Redesigning a minibinder against a SnoaL-like protein

The target is a SnoaL-like protein from Panacagrimonas perspica: MSRNRETPLDKLLSAVQAGSVEGALAYLAPDARVRGSSEKQDTERPLAAFLRELIAGNPALVVRIRRSFRGGTRGVAQVTLDGLQSLPGSDAANVAGMWIDQAWVAVDRDGRIETLELHWCREQWARRREVHVHGPAAEAA

The starting binder is: LKKRIRIRLTPKDWDRILDRLKKQVSSKKEKEEIEKGRKALHETYAKDVEEDEEEEREEEREEER

Folding the sequences together gives this model.
Amino acid sequence: MSRNRETPLDKLLSAVQAGSVEGALAYLAPDARVRGSSEKQDTERPLAAFLRELIAGNPALVVRIRRSFRGGTRGVAQVTLDGLQSLPGSDAANVAGMWIDQAWVAVDRDGRIETLELHWCREQWARRREVHVHGPAAEAA
Amino acid sequence: LKKRIRIRLTPKDWDRILDRLKKQVSSKKEKEEIEKGRKALHETYAKDVEEDEEEEREEEREEER
Repeated sequence: MSRNRETPLDKLLSAVQAGSVEGALAYLAPDARVRGSSEKQDTERPLAAFLRELIAGNPALVVRIRRSFRGGTRGVAQVTLDGLQSLPGSDAANVAGMWIDQAWVAVDRDGRIETLELHWCREQWARRREVHVHGPAAEAA
Repeated sequence: LKKRIRIRLTPKDWDRILDRLKKQVSSKKEKEEIEKGRKALHETYAKDVEEDEEEEREEEREEER
């Protein structure tokens, strides 16, 4: 009925903003999964592990929730991640000073998230990594 | 000072995401909810970008002081 209700995804993101692993995990269904968290090919992994790595690996993380809405049985959030030092599933050394817009799409049941799908532009991410790895000398070649 | 690298989703990127989401829901009412979200994302994109850039300029000034 009301379209202004805070979704489980909104609550999860608020806990991530607060840097609270325990708070974030409280909104997960058993065996919740995430897709799209890696810079490589989409694979599923445990959502709890992703959130622990995201929060613990980024003590200066700033999460901006620009907009959220419900799409049927799914919560949708337009999110910006800033202050990144590491991205879960990546060994890239130069993420500091970057920020990433993402779409977070969660299927929830009984107030808990069963699945989360992350959308973001890996092509732009890969371009930054290529410049870092190869450096100006590689560009001059 | 180097300008920060920003990785953005554009309105076209959001269209792809939301088109797929619409295929996963069946009710007309649910599809209408997705379309309201899409409209808002399109209408606010330029303003969101401008606000992000202004905040970056303000942060840069604070760091220089």

All structures and binding outcomes here are computed predictions, not measurements.

Q: Binder R6 touches target W99, I34 touches target G71, and I7 nestles among target I100, C121, Q124 and W125. If the starting design, our first incumbent, acquires R6Y, I7S and I34T, which way does binding move?

A: Sharply downward, by prediction. Y6 still touches W99 and T34 grazes target F69. S7 hydrogen-bonds to Q124 but loses I100 and C121, suggesting that serine underfills a hydrophobic site.

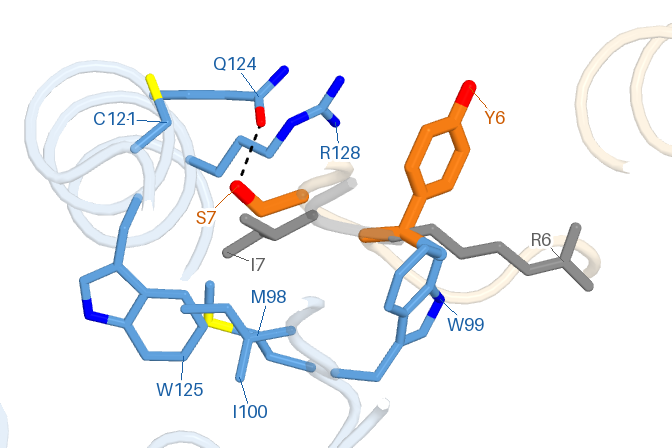
I7S and R6Y near target W99, Q124 and W125, with old side chains gray, new ones orange and target residues blue. The close-ups each come from a single predicted structure, whose polar contacts are dashed; the description keeps to bonds found in a majority of the models.

Q: Binder W14 covers target V76, Q78 and A103, I34 meets target G71, and K36 has no steady partner. I need to match the incumbent at least. Does W14L/I34L/K36Y clear that bar?

A: No, its predicted binding falls short. L34 keeps G71 and Y36 stays free, but L14 loses its partners, probably lacking tryptophan's reach.

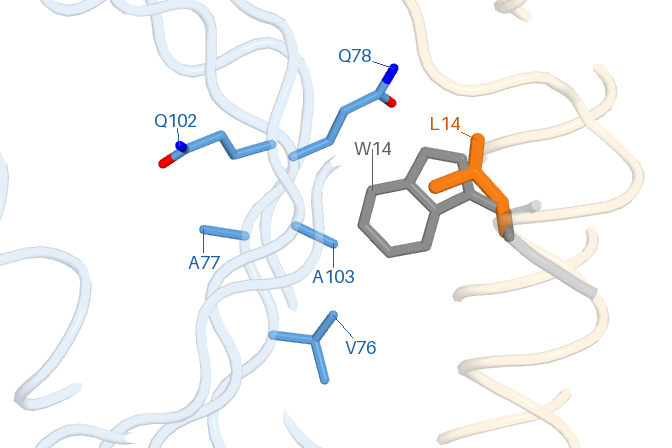
W14L beside target V76, Q78 and A103.

Q: Binder I5 touches target M98 and R128, Q24 hydrogen-bonds to target R74, and G37 grazes target F69. Is it correct that I5Y/Q24R/G37A outperforms the incumbent?

A: No, predicted binding is on par. Y5 trades M98 for a backbone hydrogen bond with target G97, and A37 meets F69. R24 pairs with target E117 but sits near positive R74, so gains and costs may cancel.

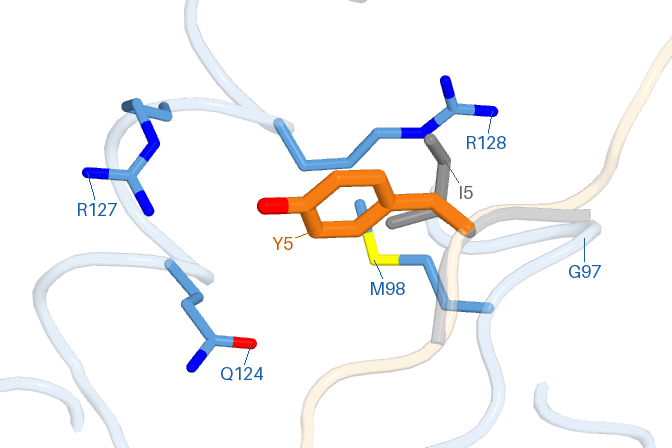
I5Y beside target G97, M98 and R128.

Q: Binder R6 rests on target W99, V25 skims target G71, G72 and R74, and K36 is free. My colleague thinks R6M/V25Q/K36R binds more poorly than the incumbent. Is that true?

A: No, modelled binding is comparable. M6 keeps W99, Q25 stays peripheral and R36 stays free, suggesting that position 6 needs no charge.

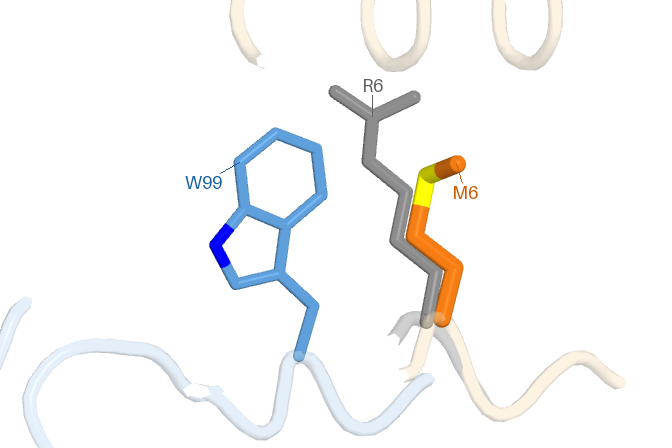
R6M beside target W99.

Q: Binder L21 touches target R74, E33 grazes the target around R70, and L41 contacts target R67, F69 and Q78. Where would L21Y, E33G and L41T take binding?

A: Probably nowhere; the prediction stays flat. Y21 adds hydrogen bonds to target E117 and H119, perhaps offsetting the packing lost with the smaller T41. G33 makes little contact.

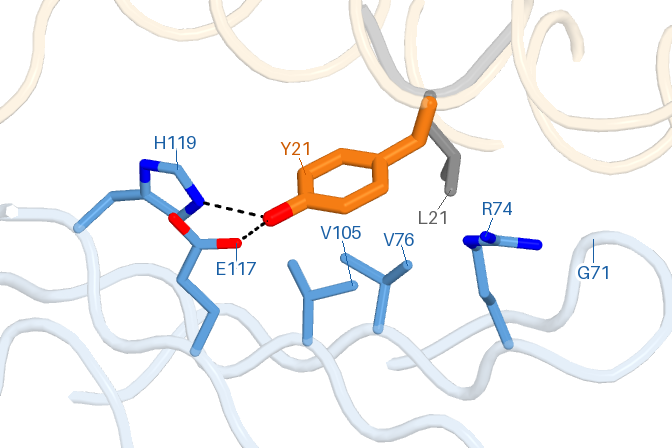
L21Y among target R74, V105, E117 and H119.

Q: Binder L9 lies against target D101, Q102, A103 and W120. Binder L21 and E30 touch target R74 and G72 respectively, and E55 grazes target R64. Is L9E/L21G/E30L/E55R at least as good as the incumbent?

A: No, it is predicted to fall far short. The mutant cannot be placed reliably, so contacts offer no explanation. Burying a charge near D101 and putting glycine in a helix are both plausible costs.

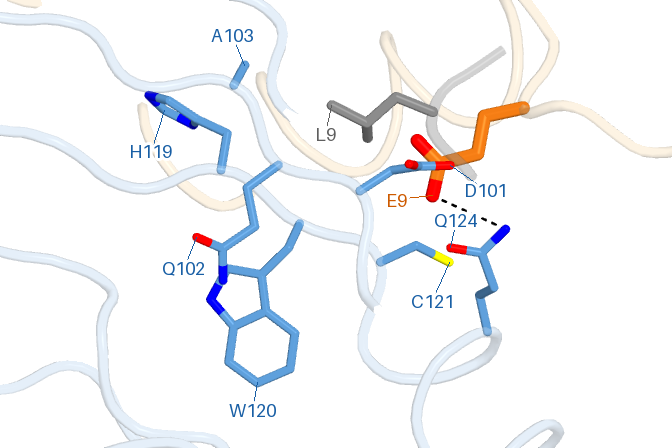
L9E with target D101, A103 and W120.

Q: Binder L9 occupies that same site, I17 touches target H119, and L41 meets target R67, F69 and Q78. Is it fair to say L9S/I17F/L41Y beats the incumbent?

A: No, it is predicted to underperform. F17 adds target V76, A103 and V105, but Y41 loses F69 and S9 has only a backbone hydrogen bond to target D101. Lost leucine packing probably outweighs the gain.

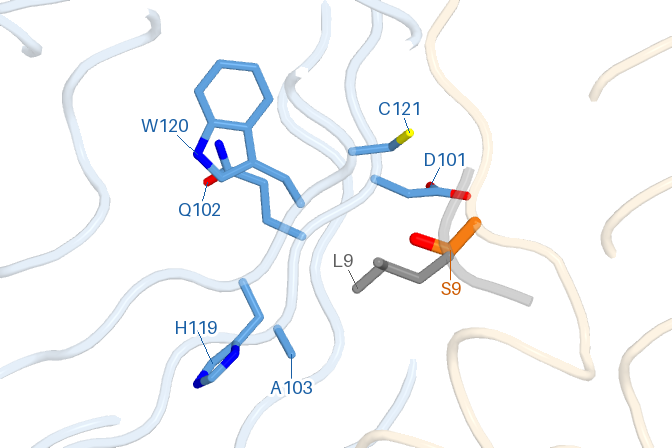
L9S beside target D101, A103 and W120.

Q: Binder I5 touches target M98 and R128, R6 touches target W99, and Q24 hydrogen-bonds to target R74. My colleague expects I5G/R6I/Q24E to weaken binding. Do you agree?

A: No, predicted binding is stronger, and this mutant becomes the incumbent. I6 contacts target W99 and D101, and E24 forms a salt bridge with R74. Either may compensate for G5, which makes little contact.

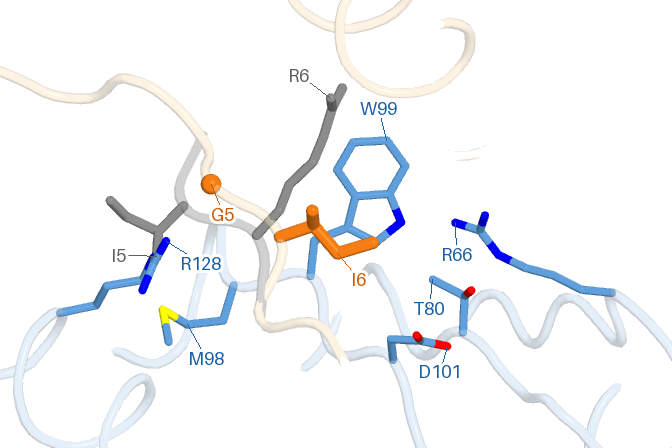
I5G and R6I near target M98, W99, D101 and R128.

Q: Binder G5 skims target G97, W99 and R128, I7 fills the site around target I100 and W125, and W14 covers target V76, Q78 and A103. Which way would G5W, I7M and W14Y move binding?

A: Steeply downward, the prediction says. W5 gains contacts, M7 stays packed but loses target C121 and R128, and Y14 loses V76. Poorer shape matching is possible, though the contacts hardly explain so large a drop.

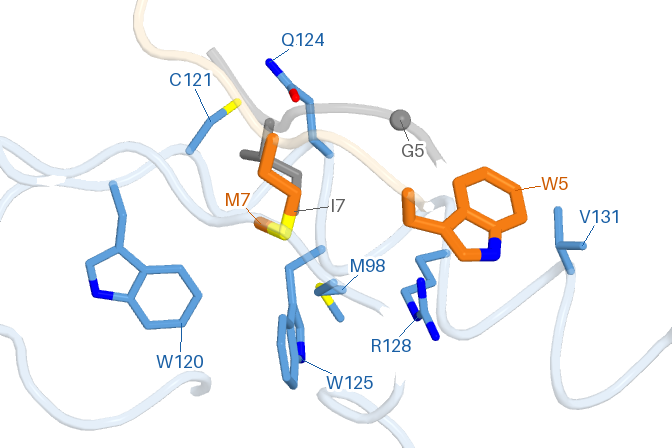
I7M and G5W near target M98, W125, R128 and V131.

Q: Binder R8 sits near target R66 and makes a backbone hydrogen bond to target Q124. Binder I34 touches target G71, and G37 grazes target F69. Does R8M/I34A/G37M meet the incumbent's standard?

A: No, expected binding is far weaker. No trustworthy arrangement emerges, leaving the cause unclear, although methionine might crowd the space glycine leaves beside F69.

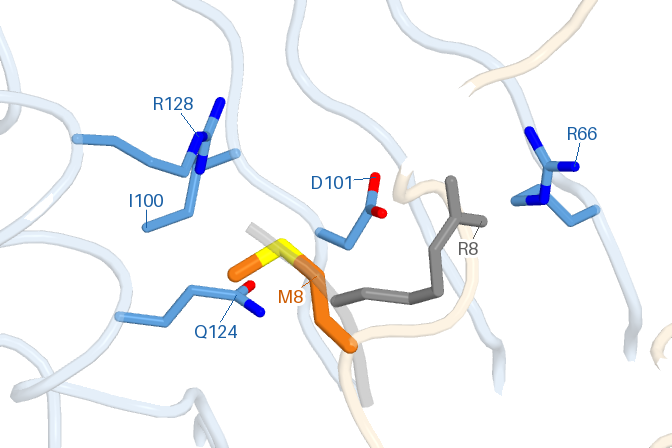
R8M with target R66, D101 and Q124.

Q: Binder W14 covers the target's V76 patch, while L18, E30 and E56 touch target F69, G72 and W99 respectively. Does W14Q/L18F/E30Q/E56M outperform the incumbent?

A: No, it is predicted to underperform badly. F18 keeps F69, but Q30 loosens and Q14 and M56 disengage. Losing tryptophan's broad ring is again a likely contributor.

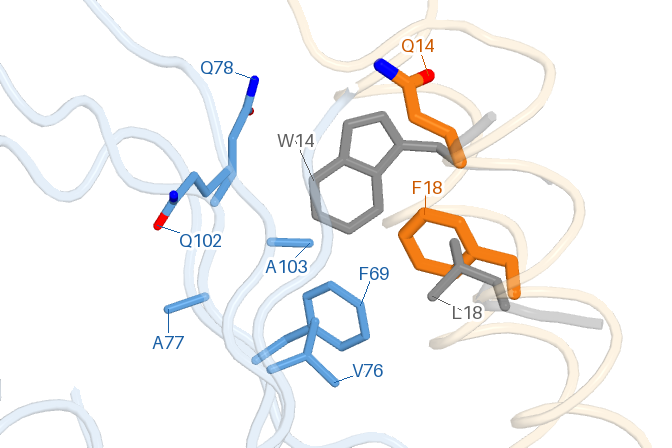
W14Q and L18F near target F69, V76, Q78 and A103.

Q: Binder I7 pairs its backbone with target W99 and D101, R8 bonds to target Q124, and R20 forms a salt bridge with target E117. My colleague suspects I7G/R8E/R20K binds more poorly. Your opinion?

A: The prediction backs your colleague, by a wide margin. E8 touches W99, but G7 and K20 have no lasting partners. Glycine probably both empties the hydrophobic site and loosens the backbone pairing.

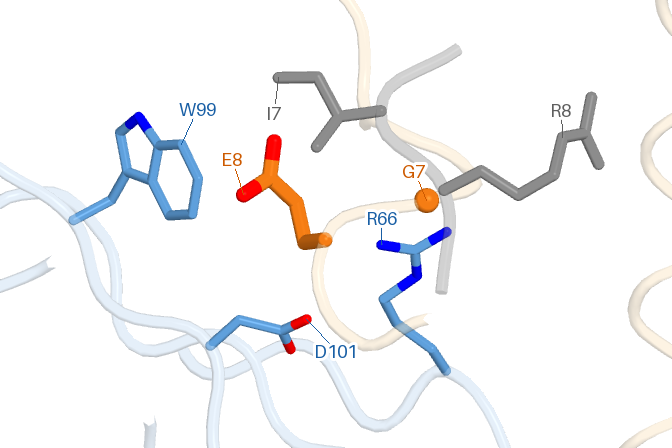
I7G and R8E near target R66, W99 and D101, with the incumbent overlaid on the mutant's pose.

Q: Binder R8 bonds to target Q124, W14 covers the target's V76 patch, and E24 and E55 pair with target R74 and R64 respectively. Where does binding go with R8H, W14I, E24D and E55H?

A: Far downward, as modelled. H8 and D24 preserve their bonds, whereas I14 and H55 lose contact, making those two substitutions the likelier causes.

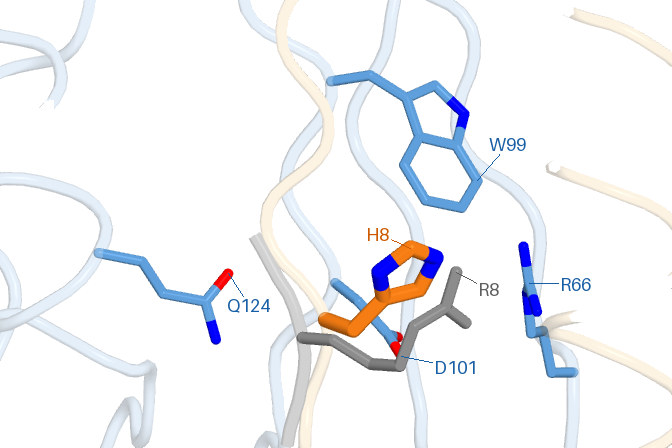
R8H near target R66, D101 and Q124.

Q: Binder R8 bonds to target Q124, L9 contacts target Q102, A103, H119 and W120, I34 meets target G71, and E55 engages target R64 and W99. Can R8K/L9M/I34V/E55L at least match the incumbent?

A: No, computed binding falls far below it. K8 keeps its bond, but M9 loses A103, V34 recedes and L55 loses both partners. Small packing losses may compound the missing salt bridge.

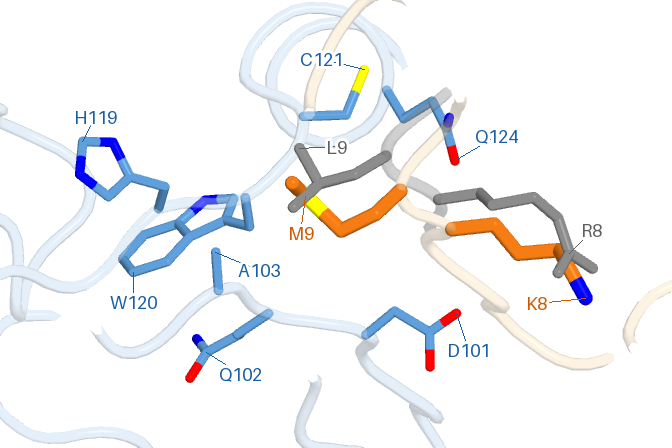
L9M and R8K near target A103, W120 and Q124.

Q: Binder E24 pairs with target R74, E33 skims target F69 and R70, and A40 grazes target R67. Is it correct that E24Q/E33Q/A40M outperforms the incumbent?

A: Yes, it is predicted to bind better and becomes the incumbent. The restored Q24 hydrogen-bonds to R74, Q33 bonds to the backbone of target G72, and M40 lies against R67 and F69. The added contacts plausibly outweigh the lost salt bridge.

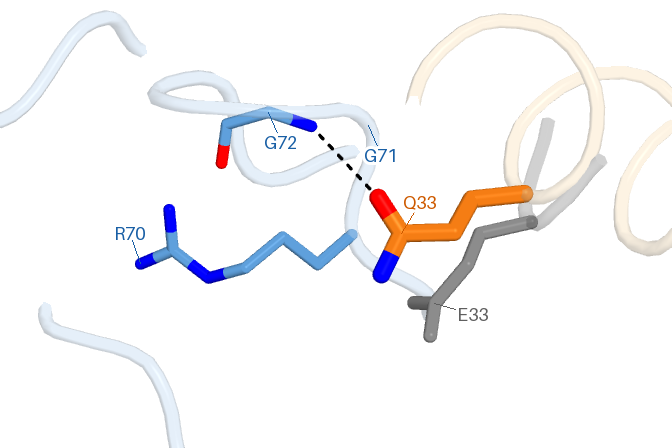
E33Q beside target R70, G71 and G72.

Q: Binder V25 skims target G71 and R74, Q33 bonds to target G72, E56 now only grazes target W99, and E63 is free. My colleague thinks V25M/Q33L/E56L/E63A weakens binding. Is that so?

A: No, predicted binding strengthens, and these substitutions are kept. M25 settles against G71 and R74, and L56 against W99, while L33 gives up the hydrogen bond and A63 stays free. Added hydrophobic packing is the likely reason.

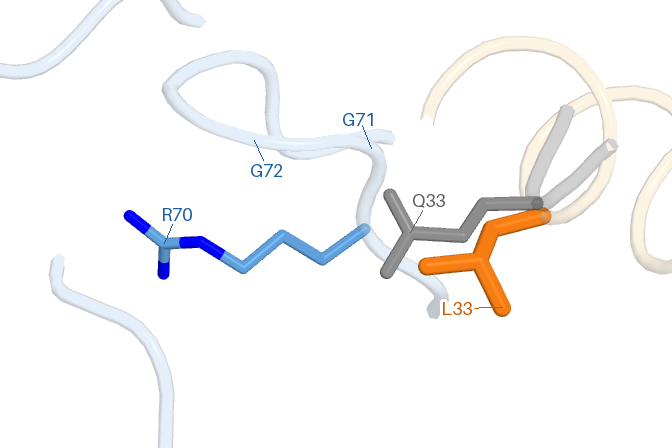
Q33L beside target R70, G71 and G72.

This mutant is the best overall, with far better predicted binding than the start. It carries I5G, R6I, V25M, E33L, A40M, E56L and E63A: LKKRGIIRLTPKDWDRILDRLKKQMSSKKEKELIEKGRKMLHETYAKDVEEDEEELREEEREAER

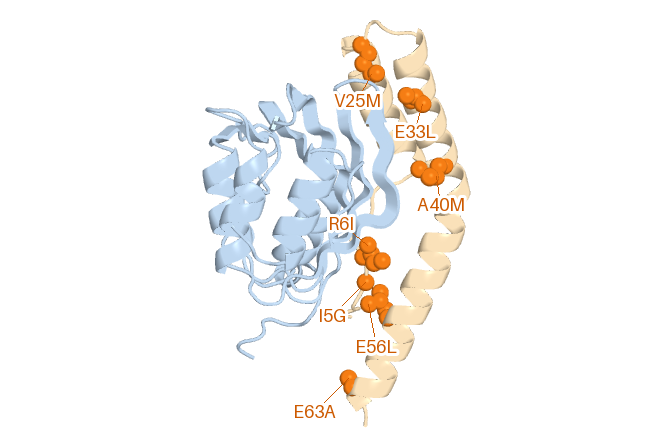
The final complex, with the target pale blue, the binder pale orange and side chains that differ from the start as orange spheres.

The predictions favor a binder loop whose backbone pairs with target W99 and D101, anchored by branched hydrophobic side chains at binder positions 7 and 9, plus tryptophan at 14 to span target V76, Q78 and A103. Around that core, they favor hydrophobic packing from binder positions 6, 25, 40 and 56, and retain salt bridges from binder R20, D52 and E55 to target E117, R66 and R64 respectively. Binder position 24 accepts glutamine or glutamate.

They disfavor small or polar residues at binder positions 7 and 9, and every mutant replacing W14 or E55 fares worse. Because substitutions always come in groups, each single-position preference remains an inference.